Shaping a minibinder against a bacterial VOC domain protein

Our target is a bacterial protein containing a VOC domain. The site we are looking at is made up of several beta strands, including the one that begins the chain, and an adjoining loop.

Here is the target: MLKIGSVVWGVRDVPQATEFWTRALDYRVRKNPDETWAILVPREGPGVPLALNLVGSDKPKRHHLDLYAGDQAAEVERLLGLGATRVDWRYPEGADSVVLADPDGNRFCVVQE

And here is the starting design, a minibinder of 64 residues: GLKKYLIRSRIYIGDDVKEEDEYYYLKTLDEALEIAFKIQRELYNKYVEDNDDAELSITVYEIN

Here is the predicted structure of the unmutated complex.
Amino acid sequence: MLKIGSVVWGVRDVPQATEFWTRALDYRVRKNPDETWAILVPREGPGVPLALNLVGSDKPKRHHLDLYAGDQAAEVERLLGLGATRVDWRYPEGADSVVLADPDGNRFCVVQE
Amino acid sequence: GLKKYLIRSRIYIGDDVKEEDEYYYLKTLDEALEIAFKIQRELYNKYVEDNDDAELSITVYEIN
Repeated sequence: MLKIGSVVWGVRDVPQATEFWTRALDYRVRKNPDETWAILVPREGPGVPLALNLVGSDKPKRHHLDLYAGDQAAEVERLLGLGATRVDWRYPEGADSVVLADPDGNRFCVVQE
Repeated sequence: GLKKYLIRSRIYIGDDVKEEDEYYYLKTLDEALEIAFKIQRELYNKYVEDNDDAELSITVYEIN
């Protein structure tokens, strides 16, 4: 039996990613001893930690992370305002997700609940 | 006491996937994450840094 302990998210700029992801998810910083990594958790209650880890490349990257939204369009606009960018993506017919990139270029999906 | 952790890595290169699972007996999630950070940096440098078609996914699981 498995329990998800954390998603591990590679970034090139841990302070910048911490600022984006705490705002995007309404998470708090649980641990951030230096600029090489940070652990973000929900402000209250249960939820999956997001662990940010410094990787040395500025090349675009992709990760598999789905964020479920009650109002996908509103969340997409909010995330763009926080520094996310749209990705030129080929969606299958009937797709219920939008692909965005964080400030490091890491891709994630916003999925309509 | 010790808990069992799985650090699951998936390296996607185009349509191919490489799967690397590593198991550890550790006291805390934070110990598992520190190992996962090193693994991620190693795999990223090896497979992803210079390959625009590559993705890396790492998840840490606790096994009861």

The binder meets the site mainly with its first helix and its third strand. Every structure and outcome we discuss is computed, and none has been confirmed by experiment. Each trial makes substitutions in the baseline, meaning the best design so far, and is compared with it.

Trial 1. The binder with L56Y and S57E, both in the third strand, is a stronger predicted hit than the starting design. Leu56 offers a backbone hydrogen bond to the target's His63, whereas tyrosine lies against Lys61. Ser57 only grazes the target's His64, while the longer glutamate packs and hydrogen bonds there. Either could help, and both go forward.

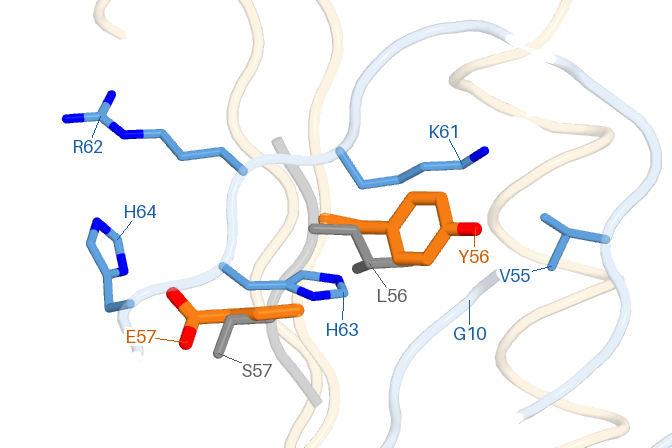
L56Y and S57E near the target's Lys61, His63 and His64, with old side chains gray, new ones orange and target residues blue. Dashes in these pictures mark polar contacts in a single prediction; the description keeps to bonds found in a majority of the models.

Trial 2. Scoring of E49D, T59V and I63E places them, by prediction, above the baseline. In the binder's loop, Asp49 keeps a backbone hydrogen bond to the target's Lys59 and adds a hydrogen bond to its Ser57. On the strand, position 59 still just brushes the target and position 63 still rests on its Leu2. The new bond is a plausible cause, though untested alone. We keep all three.

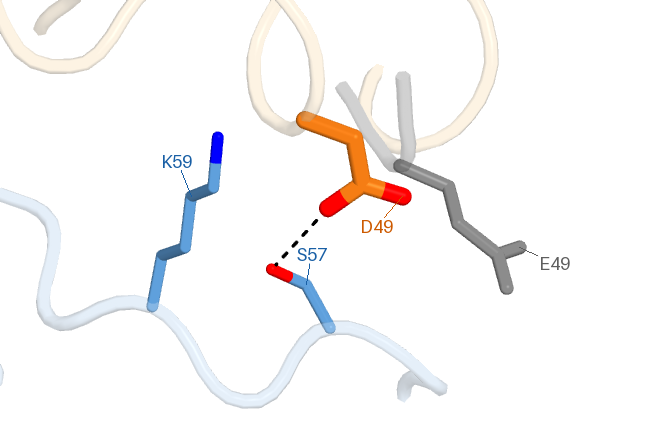
E49D beside the target's Ser57 and Lys59.

Trial 3. With Y56I and E63L, the modelled interface is likely worse than the baseline's. Tyr56 by now packs on the target's Lys61 and His63 and hydrogen bonds with Arg62 and His63; isoleucine hardly reaches His63. Leu63 keeps the contact with the target's Leu2, but the binder's Asp49 loses its bond to Lys59. We drop the pair.

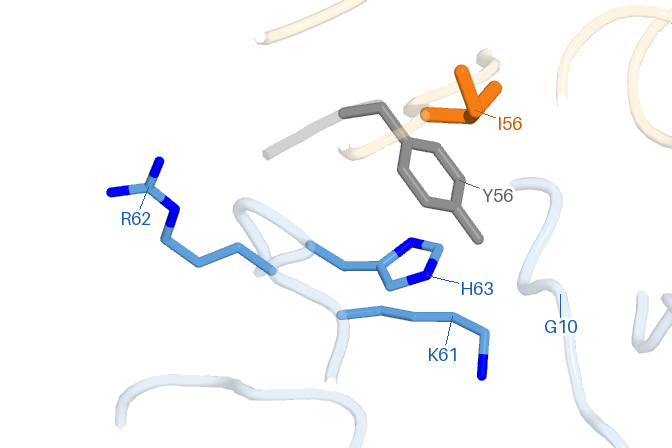
Y56I beside the target's Lys61, Arg62 and His63.

Trial 4. The binder with F37Y and V60A is a far weaker predicted hit. In the baseline, Phe37 of the helix nestles among the target's Val8, Trp37, Ala51 and Asn53, and Val60 pairs its backbone with the target's Gly5 and Ser6. The variant has no reliable placement, so we cannot tell whether the added hydroxyl or the shortened side chain is responsible.

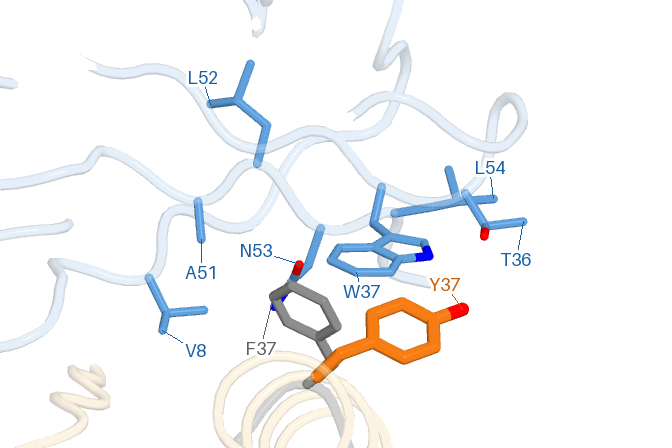
F37Y among the target's Val8, Trp37, Ala51 and Asn53.

Trial 5. Scoring of D30E and F37A gives a prediction far below the baseline. Asp30, on the helix, forms salt bridges with the target's Arg30 and Lys31. Glutamate keeps the charge but lengthens the reach, while alanine removes the ring of Phe37. Either might unseat the helix, and the predicted complex is too uncertain to say.

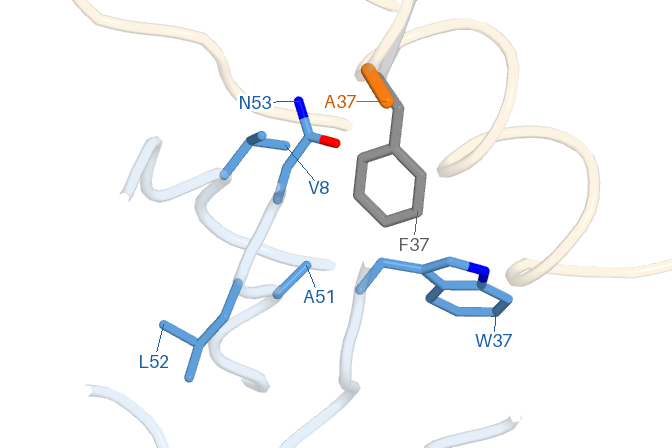
F37A beside the target's Val8, Trp37 and Ala51.

Trial 6. For E34M and Y44L, both on the helix, the computed interface is likely better than the baseline's. Glu34 has no steady partner, but methionine lays its flexible, nonpolar chain on the target's Trp37. Leu44 keeps the tyrosine's contact with the target's Val55 and gives up Ser57. Although the binder's Gln40 loses a hydrogen bond, better hydrophobic packing may outweigh that. Both join the baseline.

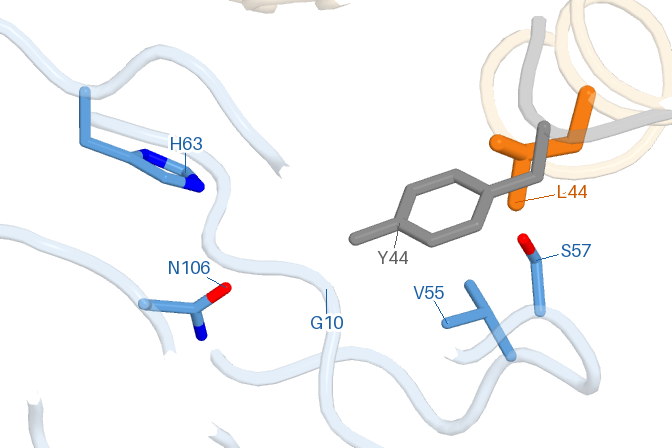
Y44L beside the target's Val55 and Ser57.

Trial 7. The binder with D50Y, V60S and E62D is expected to be a far weaker hit. Asp50, in the loop, has only a glancing contact with the target's Lys59, whereas Val60 and Glu62 pair with the target's first strand. Serine and aspartate favor strands less, which might loosen that pairing, but no trustworthy pose emerges to show it.

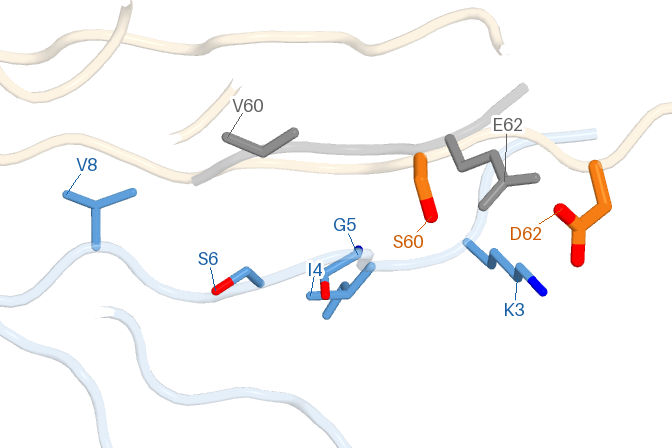
V60S and E62D laid onto the earlier design's pose, beside the target's Lys3, Gly5 and Ser6.

Trial 8. Scoring puts F37Q and D52E far below the baseline in predicted binding. Gln37 hydrogen bonds to the backbone of the target's Thr36 and still touches Trp37 and Asn53, but it leaves the nonpolar Val8, Ala51 and Leu52. In the binder's loop, Glu52 loses the aspartate's salt bridge to the target's Lys59. Both losses could matter.

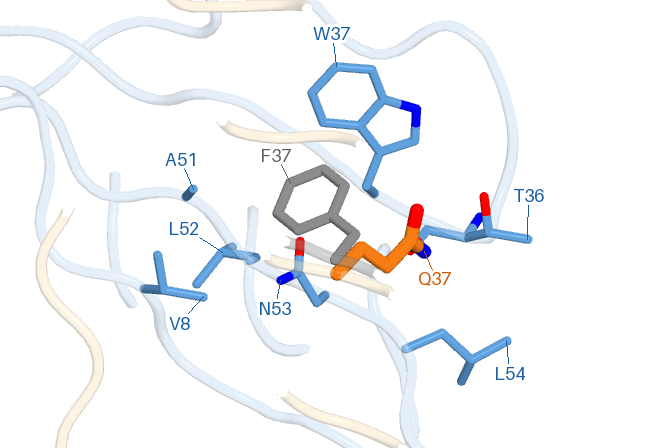
F37Q among the target's Val8, Thr36, Trp37 and Asn53.

Trial 9. With F37W alone, the predicted interface is likely worse than the baseline's. Tryptophan reaches the target's Thr36 and Leu54, even hydrogen bonding to the Leu54 backbone, yet it too leaves Val8, Ala51 and Leu52. We can infer that the larger ring does not fit where phenylalanine sits, so Phe37 stays.

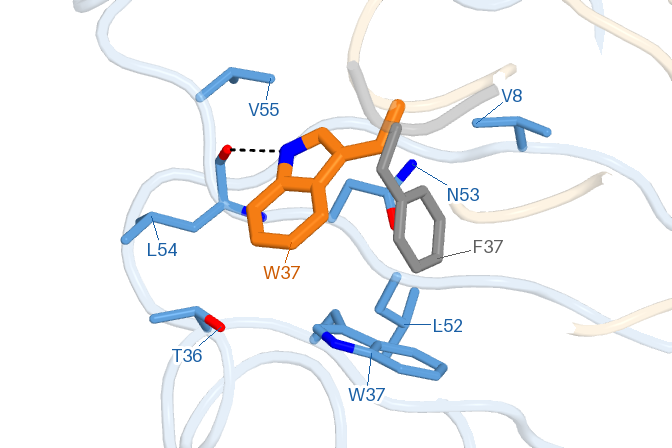
F37W among the target's Val8, Thr36, Trp37 and Leu54.

Trial 10. The binder with Y56L, a return to the starting residue, is a stronger predicted hit. Tyrosine packs on the target's Lys61 and shares a backbone bond with Arg62, while leucine merely skims both. The contacts do not explain this gain, but it suggests that the first trial owed more to Glu57. Leu56 goes forward.

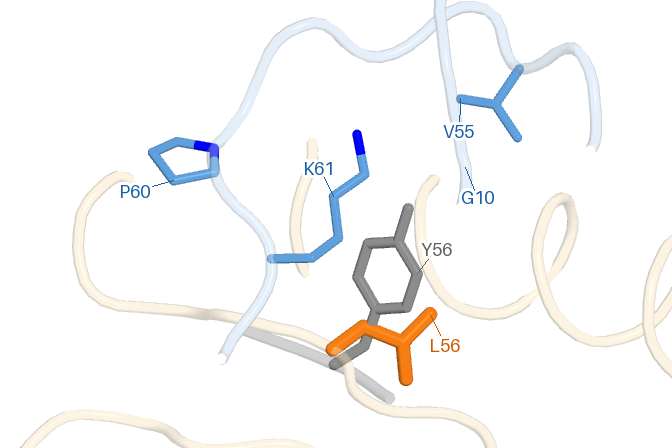
Y56L near the target's Val55, Pro60 and Lys61.

Trial 11. Scoring of D30L predicts a place far below the baseline. Leucine finds packing on the target's Lys31 and Trp37, but the salt bridges to Arg30 and Lys31 are gone, as are some contacts farther along the helix. This single substitution suggests that the basic patch needs an opposite charge.

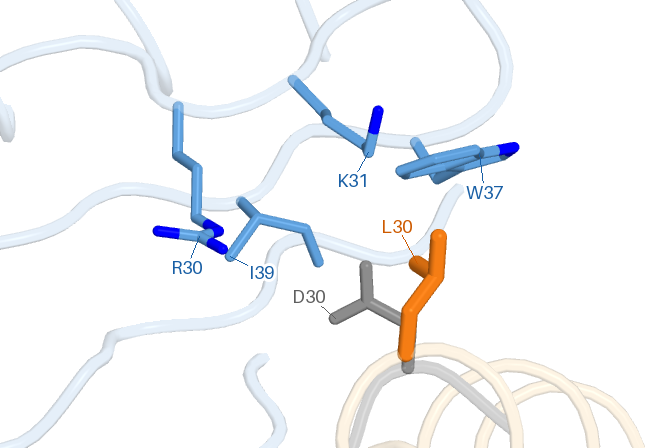
D30L beside the target's Arg30, Lys31 and Trp37.

Trial 12. For F37W with L44A, the modelled interface is likely far worse than the baseline's, and the binder has no dependable position. Alanine removes most of a side chain that lies on the target's Val55, Ser57 and Lys61. Tryptophan alone cost less on an earlier baseline, so trimming Leu44 probably adds to the damage.

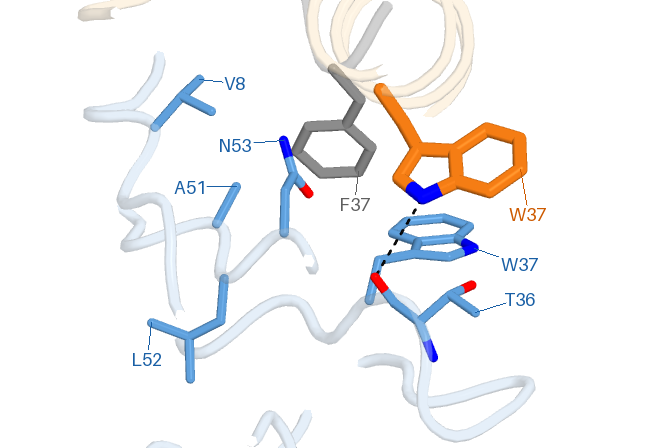
F37W beside the target's Val8, Trp37 and Asn53.

Trial 13. The binder with L33M and L44F is predicted to be a far weaker hit. Met33, on the helix, keeps leucine's contacts with the target's Ser6 and Ile39 but loses Ala51. Phe44 stays on the target's Val55 and Lys61, trading Ser57 for His63. All these side chains are hydrophobic, so shape may be the issue at one position or both.

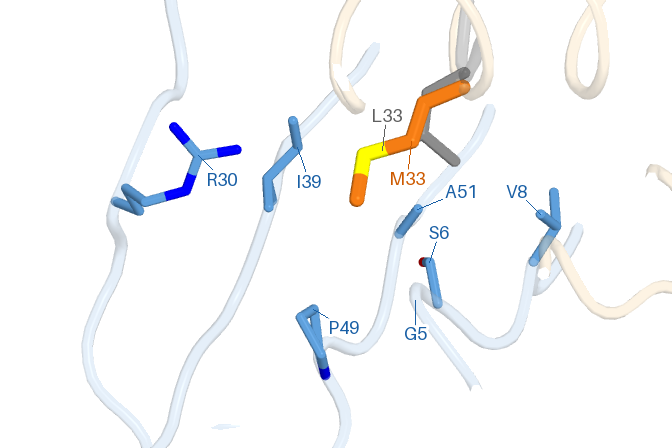
L33M beside the target's Ser6, Ile39 and Ala51.

Trial 14. Scoring of Y12E and E57Q leaves the prediction about level with the baseline. Tyr12, in the binder's first strand, scarcely meets the target's Arg62, and glutamate finds no lasting partner. Gln57 gives up the hydrogen bond to the target's His64, while a few contacts appear elsewhere. That bond seems dispensable here, but the baseline stands.

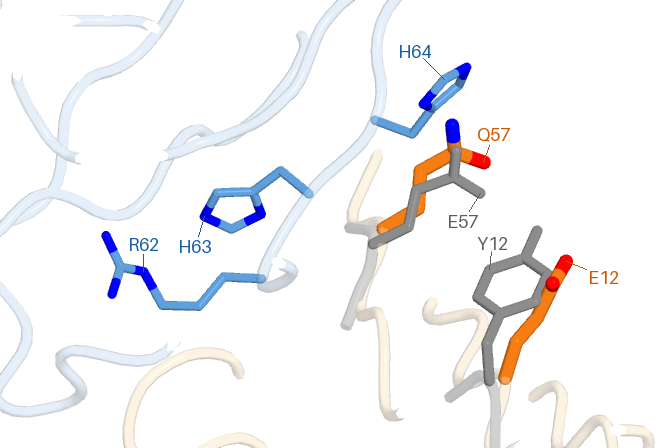
E57Q and Y12E near the target's Arg62, His63 and His64.

Trial 15. With V60Q, the computed interface is likely far worse than the baseline's, and no convincing pose remains. Val60 bonds to the target's Gly5 and Ser6 through its backbone, which glutamine could also do in principle. So the side chain matters, perhaps because a branched, nonpolar valine holds the strand in shape.

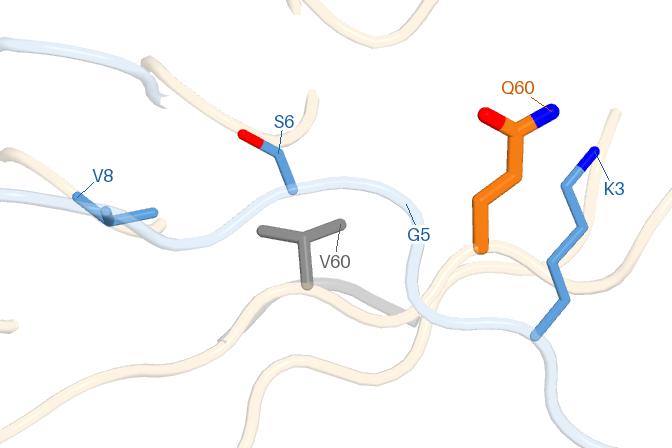
V60Q laid onto the earlier design's pose, beside the target's Gly5 and Ser6.

Trial 16. The binder with F37N and R41W is a far weaker hit in the prediction, with no settled placement. Asparagine puts a small polar group where the ring of Phe37 packs. One helical turn away, bulky tryptophan replaces an arginine that hydrogen bonds to the target's Asn53. We cannot separate the two effects.

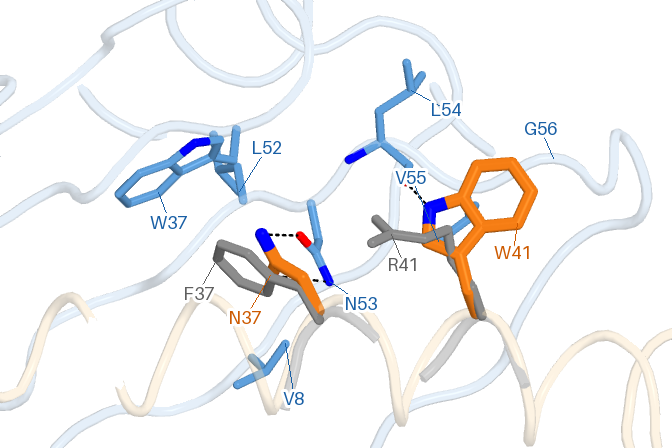
F37N and R41W near the target's Trp37, Asn53 and Val55.

Trial 17. Scoring of F37G and D52Q yields a prediction far below the baseline. Gly37 retains the backbone bond to the target's Asn53 but none of the ring's packing, and glycine also tends to destabilize helices. Neutral Gln52 loses the salt bridge to the target's Lys59. We keep neither.

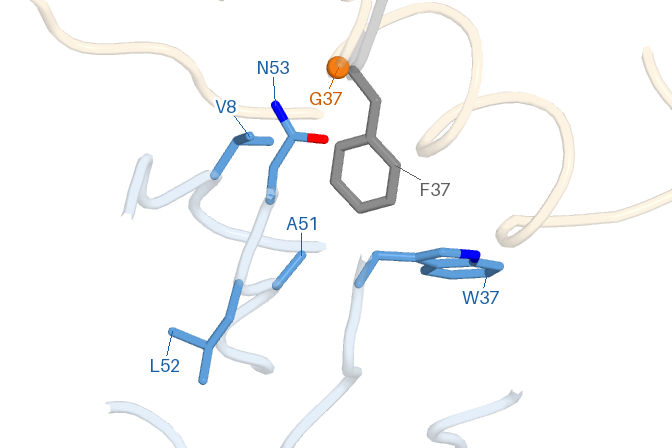
F37G beside the target's Val8, Trp37 and Asn53.

Trial 18. For R41D and I58M, the predicted interface is likely better than the baseline's. Asp41 exchanges the arginine's bond to the target's Asn53 for packing on Val55 and a hydrogen bond to the backbone of Gly56, whose amide suits a carboxylate. Met58, like isoleucine, pairs with and packs on the target's Val8. The binder's Gln40 also packs on Val8 and regains its bond there. The credit is shared, and both are kept.

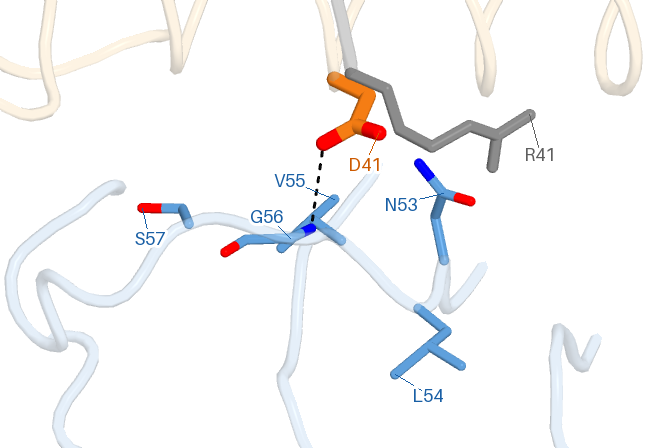
R41D beside the target's Asn53, Val55 and Gly56.

That last design is our overall best, predicted to bind far better than the start, with a confidently modelled interface. It carries E34M, R41D, Y44L, E49D, S57E, I58M, T59V and I63E.

Its sequence is: GLKKYLIRSRIYIGDDVKEEDEYYYLKTLDEALMIAFKIQDELLNKYVDDNDDAELEMVVYEEN

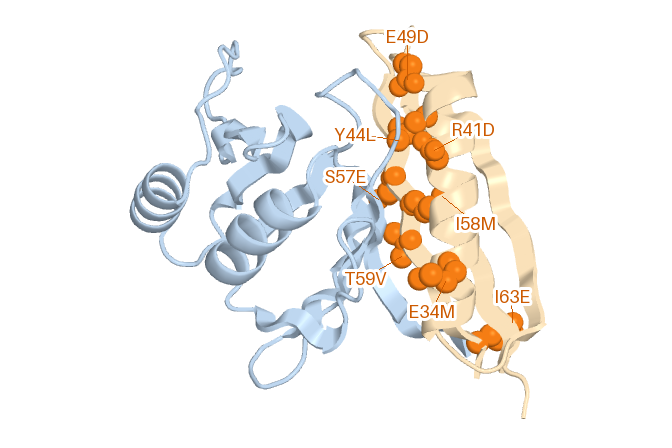
The final complex, with the target pale blue, the binder pale orange and side chains that differ from the start as orange spheres.

So what does this target want? The predictions favor a strand that pairs backbone to backbone with the target's first strand, through binder positions 58, 60, 62 and 64, with valine at 60. Alongside it, they favor a helix with aspartate at 30 for the target's Arg30 and Lys31, and phenylalanine at 37 against its Val8, Trp37 and Ala51. The evidence is clearest at 30, 37 and 60, where single substitutions were tried.

The remaining preferences mostly rest on grouped substitutions. The predictions favor nonpolar side chains on the binder, Leu33, Met34, Leu44 and Met58, and short acidic ones, Asp41, Asp49 and Asp52, facing the target's loop. At binder position 56, they prefer leucine to tyrosine. They argue against removing the charge at 30, resizing the ring at 37, making 60 polar or shrinking 44 to alanine. Above all, they warn us that a new contact need not mean a better design.